The target is lactoylglutathione lyase.

Target sequence: MTPTAIDHVVLYAADVDETAAFYERCGMTRETFAGGRVAVTFGDAKINLHRAGDEYVPHARAPTSGAADFCLLVDETASEAAEQLEREGIAVVEGPVEKTGARGPMTSVYVNDPDGNLVEFASYG

Starting binder sequence: GEEAEISPEDFRLFNRLMQREYYLAMKATGGRDREKIRALYRKYYNAFKGRADPREVAREFAEAL

A model of the two together, with the target as the first chain:
């Protein structure tokens, strides 16, 4: 078999509504599915939000809020992304900075979500 | 020694307080002190590491601004 893409990942949020609103400010779309579960969608992928302490089953063995560190690609330049994030009231804690991604050199900006997950927005140029 | 684990609720409060102080500082300076504000944010964000009252760390950040 051959995996082709990440369809979705899971985050464990202390406050699902607050976390969904944060990712909406980052340009994602909130949706509800499967009888009231919450996700945020972007491109052809999504992030499913589990409520920390009341996680949907099945879930990871250690469903820890704030443990994630991941990178999202954007079409904007890293500088444009940083400006847009700050206009939305999101602190840009690092960047624009040069980093290495899966395709080679990229430029990144970093923020923290409400649970302290490290969210990177990257541009390949 | 082992660091005390902050509760998710206490971390969320800490994060909200830090974001608020960052935003107020950016607004008050019109972005003129952006690099100083970011450097201080990273310093105090990393200093909380489960050992300090979240409100105290955020207050120290605000005082350093």
């Amino acid at each position: 078999m051959t995996p082709t893409a990440i369809d979705h990942v899971v985050l464990y949020a202390a406050d699902v509504d607050e976390t969904a609103a944060f990712y909406e400010r980052c340009g994602m779309t909130r949706e509800t599915f499967a009888g009231g579960r919450v996700a945020v969608t972007f491109g052809d992928a999504k992030i499913n939000l589990h409520r920390a302490g009341d996680e949907y089953v099945p879930h990871a063995r250690a469903p820890t809020s704030g443990a994630a560190d991941f990178c999202l690609l954007v079409d904007e330049t890293a500088s444009e992304a940083a400006e847009q994030l700050e206009r939305e009231g999101i602190a840009v804690v690092e960047g624009p900075v040069e980093k290495t991604g899966a395709r080679g050199p990229m430029t990144s900006v970093y923020v923290n979500d409400p649970d302290g997950n490290l969210v990177e927005f990257a541009s390949y140029g | 020694g082992e660091e005390a684990e902050i509760s998710p609720e206490d971390f969320r409060l800490f994060n909200r307080l830090m974001q608020r102080e960052y935003y107020l500082a950016m607004k008050a300076t019109g972005g003129r002190d952006r690099e100083k504000i970011r450097a201080l944010y990273r310093k105090y964000y990393n200093a909380f590491k489960g050992r300090a009252d979240p409100r105290e760390v955020a207050r120290e950040f605000a005082e350093a601004l």

All the structures and binding effects described here are predicted by computation, and none has been measured.

Q: What is the expected effect on binding of Asn15→Met, in the binder's first helix?

A: It is expected to have essentially no effect. Asn15 hydrogen-bonds to the target's backbone at Asp113 and Pro114 and rests against the proline. Methionine gives up these bonds and lies against the target's Asn112 instead, so the new packing may make up for the loss. The working design keeps Asn15.

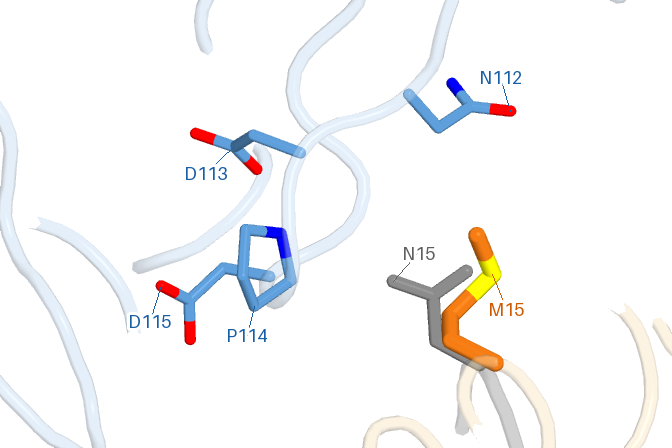
Asn15→Met beside the target's Asn112, Asp113, Pro114 and Asp115, with the old side chain in gray, the new one in orange and target residues in blue. Here and below, any dashes link polar atoms that lie close in one sampled model; some don't hold up in repeat predictions, and the text doesn't count them.

Q: Does binding get worse or better with Tyr22→Arg, further along that helix?

A: Worse, most likely. Tyr22 sits against the target's Ala91 and hydrogen-bonds to Glu86 and the backbone of Val92. Arginine might seem a natural partner for a glutamate, yet the mutant cannot be placed on the target with confidence. A flexible, charged chain is probably a poor stand-in for a rigid ring that both packs and positions a hydroxyl. Tyr22 stays.

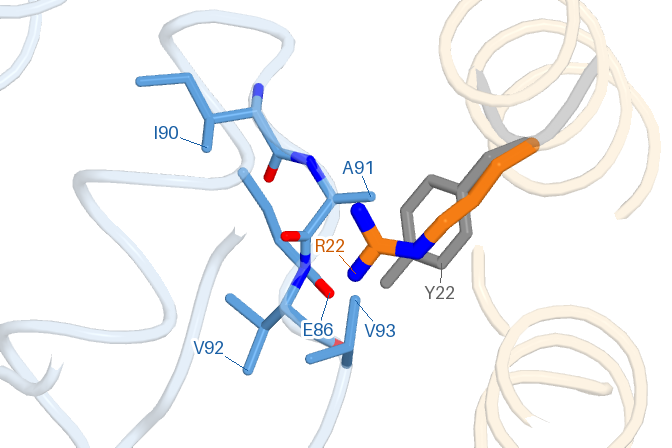
Tyr22→Arg, with the mutant laid onto the earlier design's pose, near the target's Glu86, Ala91 and Val92.

Q: Will the target be bound less tightly after Met26→Ala, also in the first helix?

A: No, about equally tightly, by the prediction. Met26 only grazes the target's Glu86, and alanine makes no lasting contact. The methionine seems to contribute little, but removing it gains nothing, so the working design is unchanged.

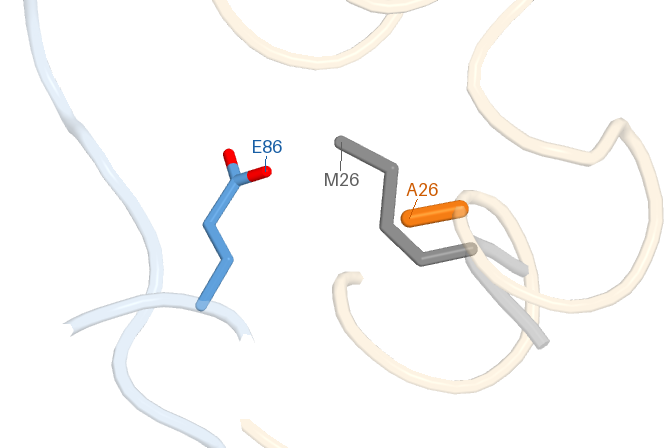
Met26→Ala near the target's Glu86.

Q: What should we expect from Arg34→His, in the binder's second helix?

A: It is expected to diminish binding. Arg34 forms a salt bridge with Glu86, on a helix of the target, whereas the histidine mutant has no reliable bound arrangement. Histidine is shorter and mostly uncharged at neutral pH, so it probably lacks both the reach and the charge for this acidic patch. Arg34 is retained.

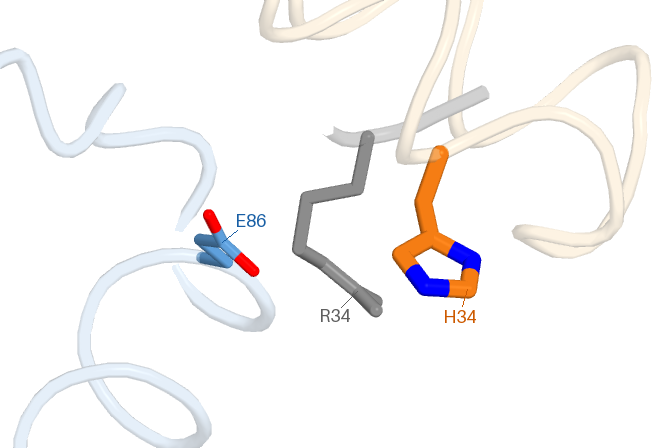
Arg34→His near the target's Glu86.

Q: Is the Phe11→Ser mutant, altered early in the first helix, a better or a worse binder?

A: A worse one, most likely. The ring of Phe11 lies over the target's Asp115 and Gly116, and with serine the way the proteins fit together becomes uncertain. Glycine has no side chain, which lets a flat ring settle close to the backbone. A small, polar serine presumably leaves that surface uncovered. Phe11 stays.

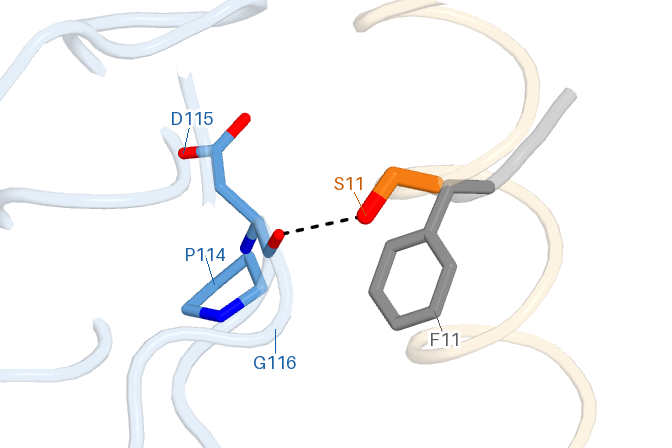
Phe11→Ser beside the target's Pro114, Asp115 and Gly116.

Q: Does Arg42→Phe, in the second helix, loosen the hold on the target?

A: Yes, it is predicted to. Arg42 lies along Val93, in a target loop, and hydrogen-bonds to that residue's backbone. The mutant yields no dependable model of the complex. Phenylalanine could in principle pack against a valine, but its side chain cannot donate the hydrogen bond, and its rigid ring may fit poorly. The working design keeps Arg42.

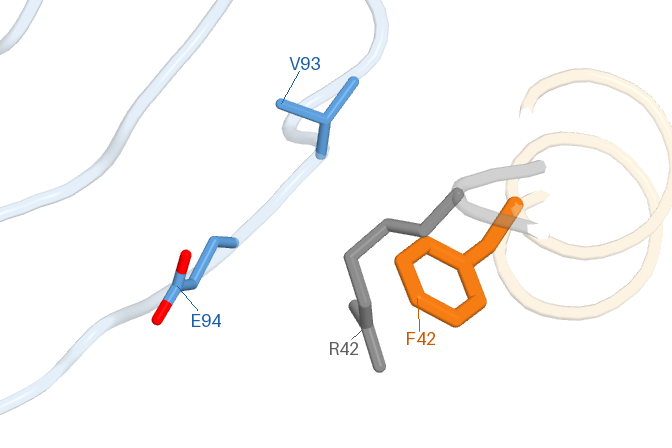
Arg42→Phe near the target's Val93 and Glu94.

Q: How is Met26→Tyr expected to affect binding?

A: It is expected to enhance it. Where methionine only brushes the target's Glu86, tyrosine packs against both Glu86 and Arg87. Even charged residues have nonpolar stems, and a broad ring can lie across them.

Elsewhere, the binder's Arg34 gains packing and a salt bridge with the target's Glu83, while its Arg38 loses a hydrogen bond to the backbone of the target's Gly95. The benefit plausibly comes from fuller coverage of the target helix, by the ring and Arg34 together. This mutant becomes the working design.

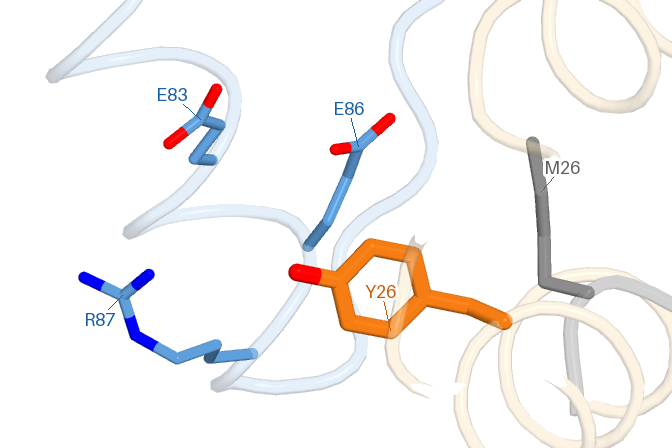
Met26→Tyr beside the target's Glu83, Glu86 and Arg87.

Q: Does binding get worse or better with Glu3→Ser, in the loop at the start of the binder?

A: Most likely neither. Neither side chain keeps up any contact with the target, so this negative charge appears to matter little to the interface. The substitution is not carried forward.

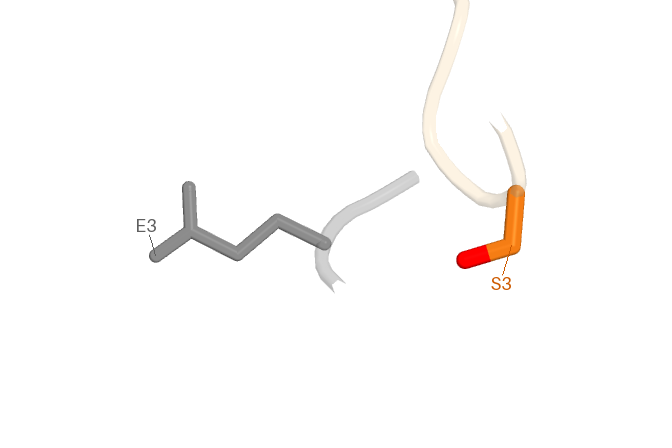
Glu3→Ser, with the old binder laid onto the new pose and no target residue close enough to be drawn.

Q: Will the target be bound less tightly after Gln19→Asn, in the middle of the first helix?

A: No, more tightly, according to the prediction. In the working design, Gln19 packs against the target's Ile90 and Ala91 and hydrogen-bonds to the backbone of Ala91. Asparagine, shorter by a methylene group, keeps the hydrogen bond and drops the packing. The binder's Arg38 also loses its packing against the target's Val92.

These losses do not explain the gain, although a shorter amide may give up less freedom of motion in making the same bond. Asn19 joins Tyr26 in the working design.

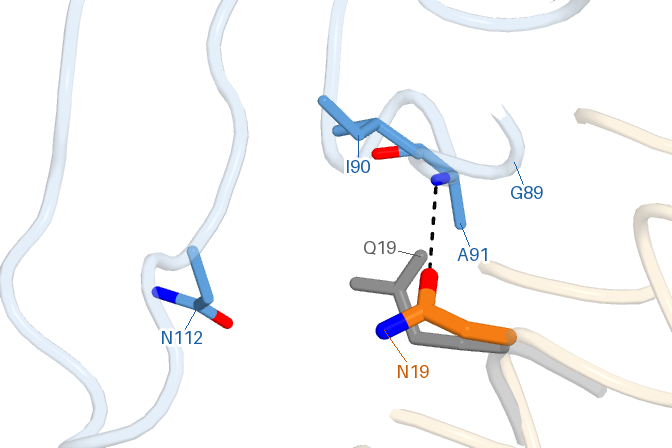
Gln19→Asn near the target's Gly89, Ile90, Ala91 and Asn112.

Q: What is the expected effect of Tyr26→Ala?

A: It is expected to diminish binding greatly. Alanine removes the ring that covers the target's Glu86 and Arg87, and no convincing bound arrangement remains.

Recall that alanine is tolerated here in the starting binder, where it replaces a methionine that does little. Now it is compared with a well-packed tyrosine, in a binder that also carries Asn19 and may lean more heavily on that ring. The cost of a substitution depends on the design in which it is made. Tyr26 stays.

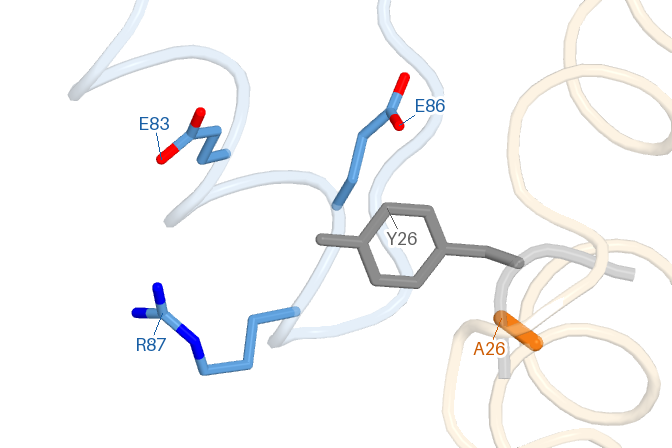
Tyr26→Ala beside the target's Glu83, Glu86 and Arg87.

Q: Does binding improve or worsen with Tyr41→Arg, in the second helix?

A: It most likely becomes far worse. Tyr41 spreads across the target's Ala91, Val92 and Val93, a nonpolar stretch of loop, and the mutant cannot be positioned reliably. Arginine probably cannot reproduce the ring's broad fit, and it brings a charge to a surface with no matching side chain. The substitution is set aside.

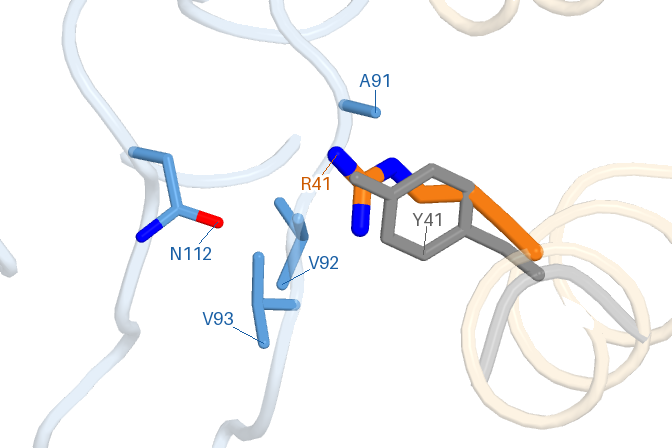
Tyr41→Arg near the target's Ala91, Val92, Val93 and Asn112.

Q: Will the target be held less tightly after Tyr41→Leu?

A: Yes, far less tightly, in the prediction. Leucine is nonpolar, like the target's Ala91, Val92 and Val93, yet again the binder finds no well-defined place on the target. Unwanted charge therefore cannot be the whole explanation at this position. Both results suggest that the size and flat shape of tyrosine matter, and possibly its hydroxyl too. The working design keeps Tyr41.

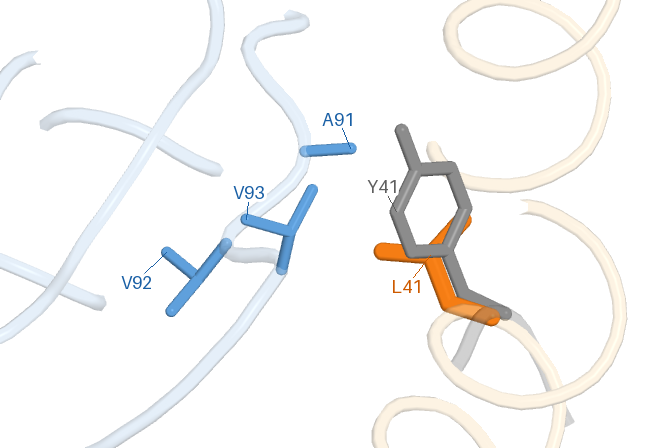
Tyr41→Leu beside the target's Ala91, Val92 and Val93.

Q: What should we expect when Tyr23→Ala, in the first helix, is combined with Gly50→Arg, in the second?

A: The pair is expected to enhance binding. Tyr23 rests on the target's Gly89, which alanine only just reaches, and position 50 makes no sustained contact as either glycine or arginine. The contacts thus offer no clear reason for the gain.

Removing the ring might let neighbouring side chains settle, while arginine might steady the helix or help attract this acidic target. Neither substitution is tested alone, so neither can take the credit. Both enter the working design.

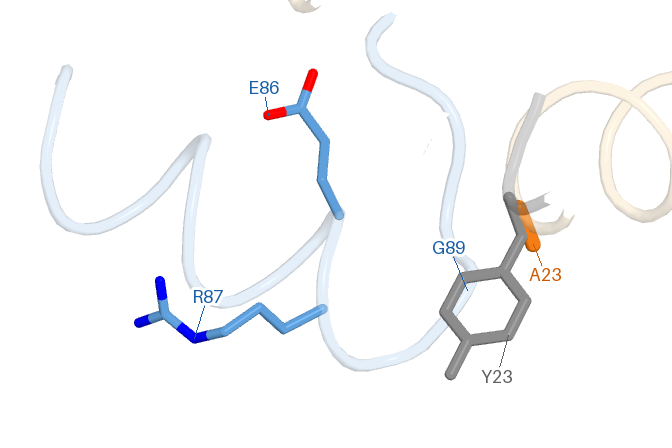
Tyr23→Ala near the target's Glu86, Arg87 and Gly89.

Q: Does binding get worse or better with Tyr22→Phe?

A: Worse, most likely. Phenylalanine still packs against the target's Glu86 and Ala91, and it also touches Gly89 and Ile90. Lacking the hydroxyl, however, it loses the hydrogen bonds to Glu86 and the backbone of Val92. Since that hydroxyl is the only chemical difference, its bonds appear to be worth more than the added packing. Tyr22 stays.

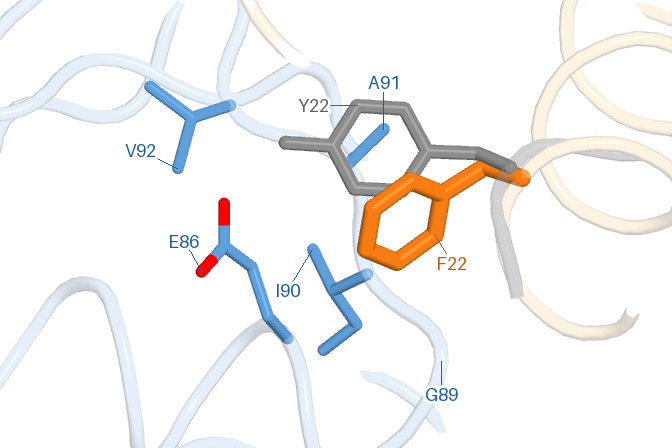
Tyr22→Phe among the target's Glu86, Gly89, Ile90, Ala91 and Val92.

Q: Is the target bound less tightly after Tyr22→Val?

A: Yes, less tightly, as modelled. Valine keeps only the packing against the target's Ala91 and can make neither of tyrosine's hydrogen bonds. The binder's Arg34 gains a salt bridge with the target's Glu86, but also comes close to the like charge of the target's Arg87.

Taken together, arginine, phenylalanine and valine suggest that position 22 needs packing and precisely placed hydrogen bonding from the same side chain. The tyrosine is retained.

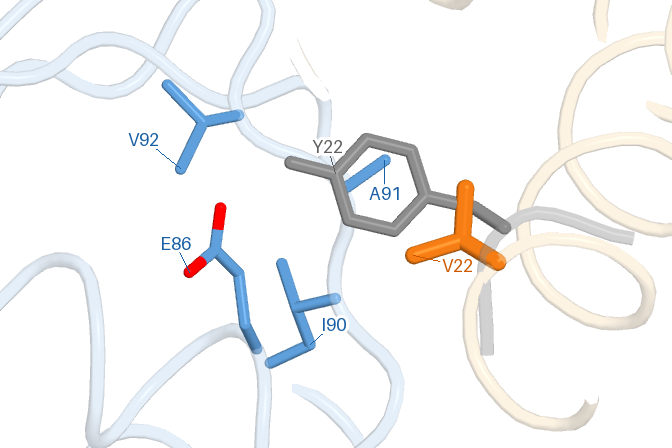
Tyr22→Val near the target's Glu86, Ile90, Ala91 and Val92.

Q: What is the expected effect of Glu56→Ala, in the binder's third helix?

A: It is expected to make no real difference. Neither residue engages the target steadily, and alanine is well suited to a helix, so there is probably little to disturb. The working design keeps Glu56.

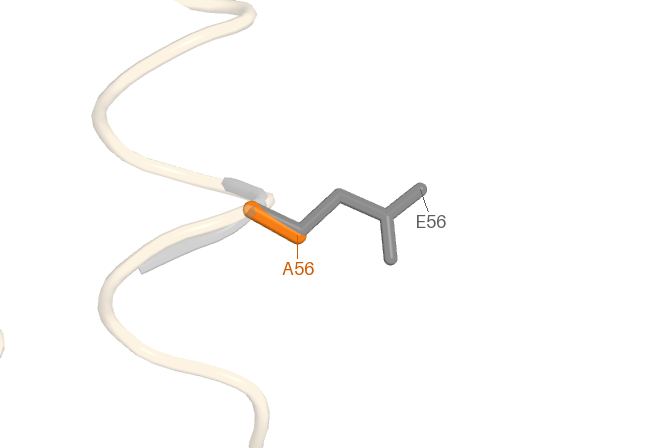
Glu56→Ala, with no target residue close enough to be drawn.

Q: Does binding get worse or better with Arg12→Tyr, early in the first helix?

A: Far worse, most likely. In the working design, Arg12 packs against the target's Ala14 and forms salt bridges with Glu18 and Asp115. Tyrosine hydrogen-bonds to Glu18 and packs against it and Pro114, but both salt bridges disappear. A neutral ring seems unable to replace a positive charge between these acidic side chains. Arg12 stays.

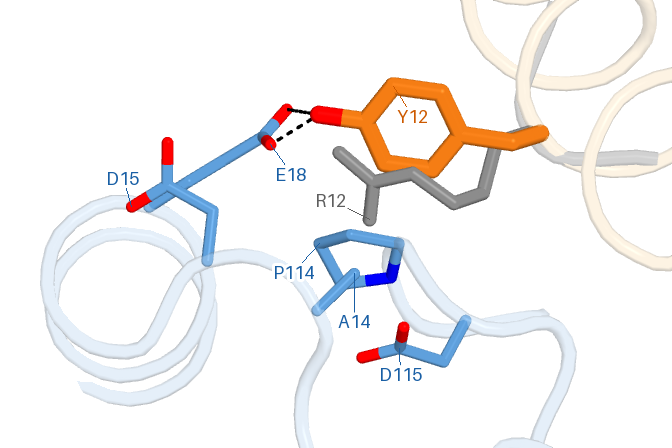
Arg12→Tyr among the target's Ala14, Asp15, Glu18, Pro114 and Asp115.

The best design overall carries Gln19→Asn, Tyr23→Ala, Met26→Tyr and Gly50→Arg. It is predicted to bind far better than the starting binder, and its interface is modelled with confidence.

Final binder sequence: GEEAEISPEDFRLFNRLMNREYALAYKATGGRDREKIRALYRKYYNAFKRRADPREVAREFAEAL

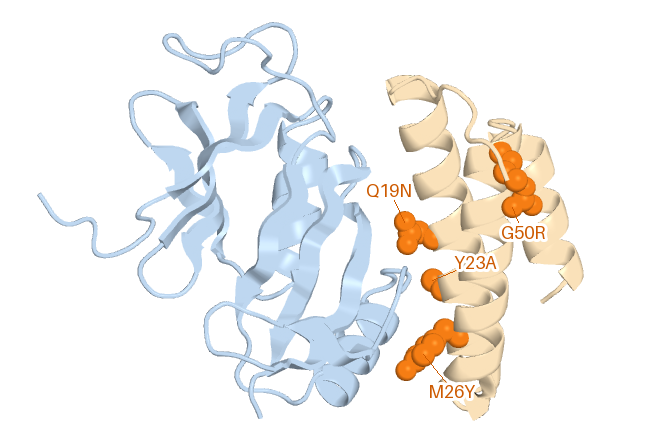
The whole final complex, with the target in pale blue, the binder in pale orange and the side chains that differ from the start as orange spheres.

So what does this target want from a binder? The predictions favor aromatic rings at specific places: Phe11 over the target's Asn112, Asp115 and Gly116, Tyr41 across its Ala91 to Val93, and Tyr26 along its Glu86 and Arg87. At binder position 22 they favor tyrosine in particular, whose hydroxyl bonds to the target's Glu86 and Val92 backbone. At position 19 they prefer a short amide directed at the backbone of the target's Ala91.

They also favor long, positive side chains facing the acidic patches, with Arg12 meeting the target's Glu18 and Asp115, and Arg34 meeting its Glu83. The binder's Arg16 and Arg38 pair with the target's Glu18 and Glu86, and its Tyr45 meets Val93 and Asn112, though none of these three binder positions is varied. Arginine is also preferred to phenylalanine at position 42, although it makes no steady contact in the final model.

The predictions argue against shrinking the rings at binder positions 11, 22, 26 and 41, putting arginine at 22 or 41, removing the hydroxyl at 22, or giving up the charge at 12 or 34. They leave more freedom at positions 3 and 56, allow methionine at 15, and support Ala23 and Arg50 as a pair, with their separate effects unknown.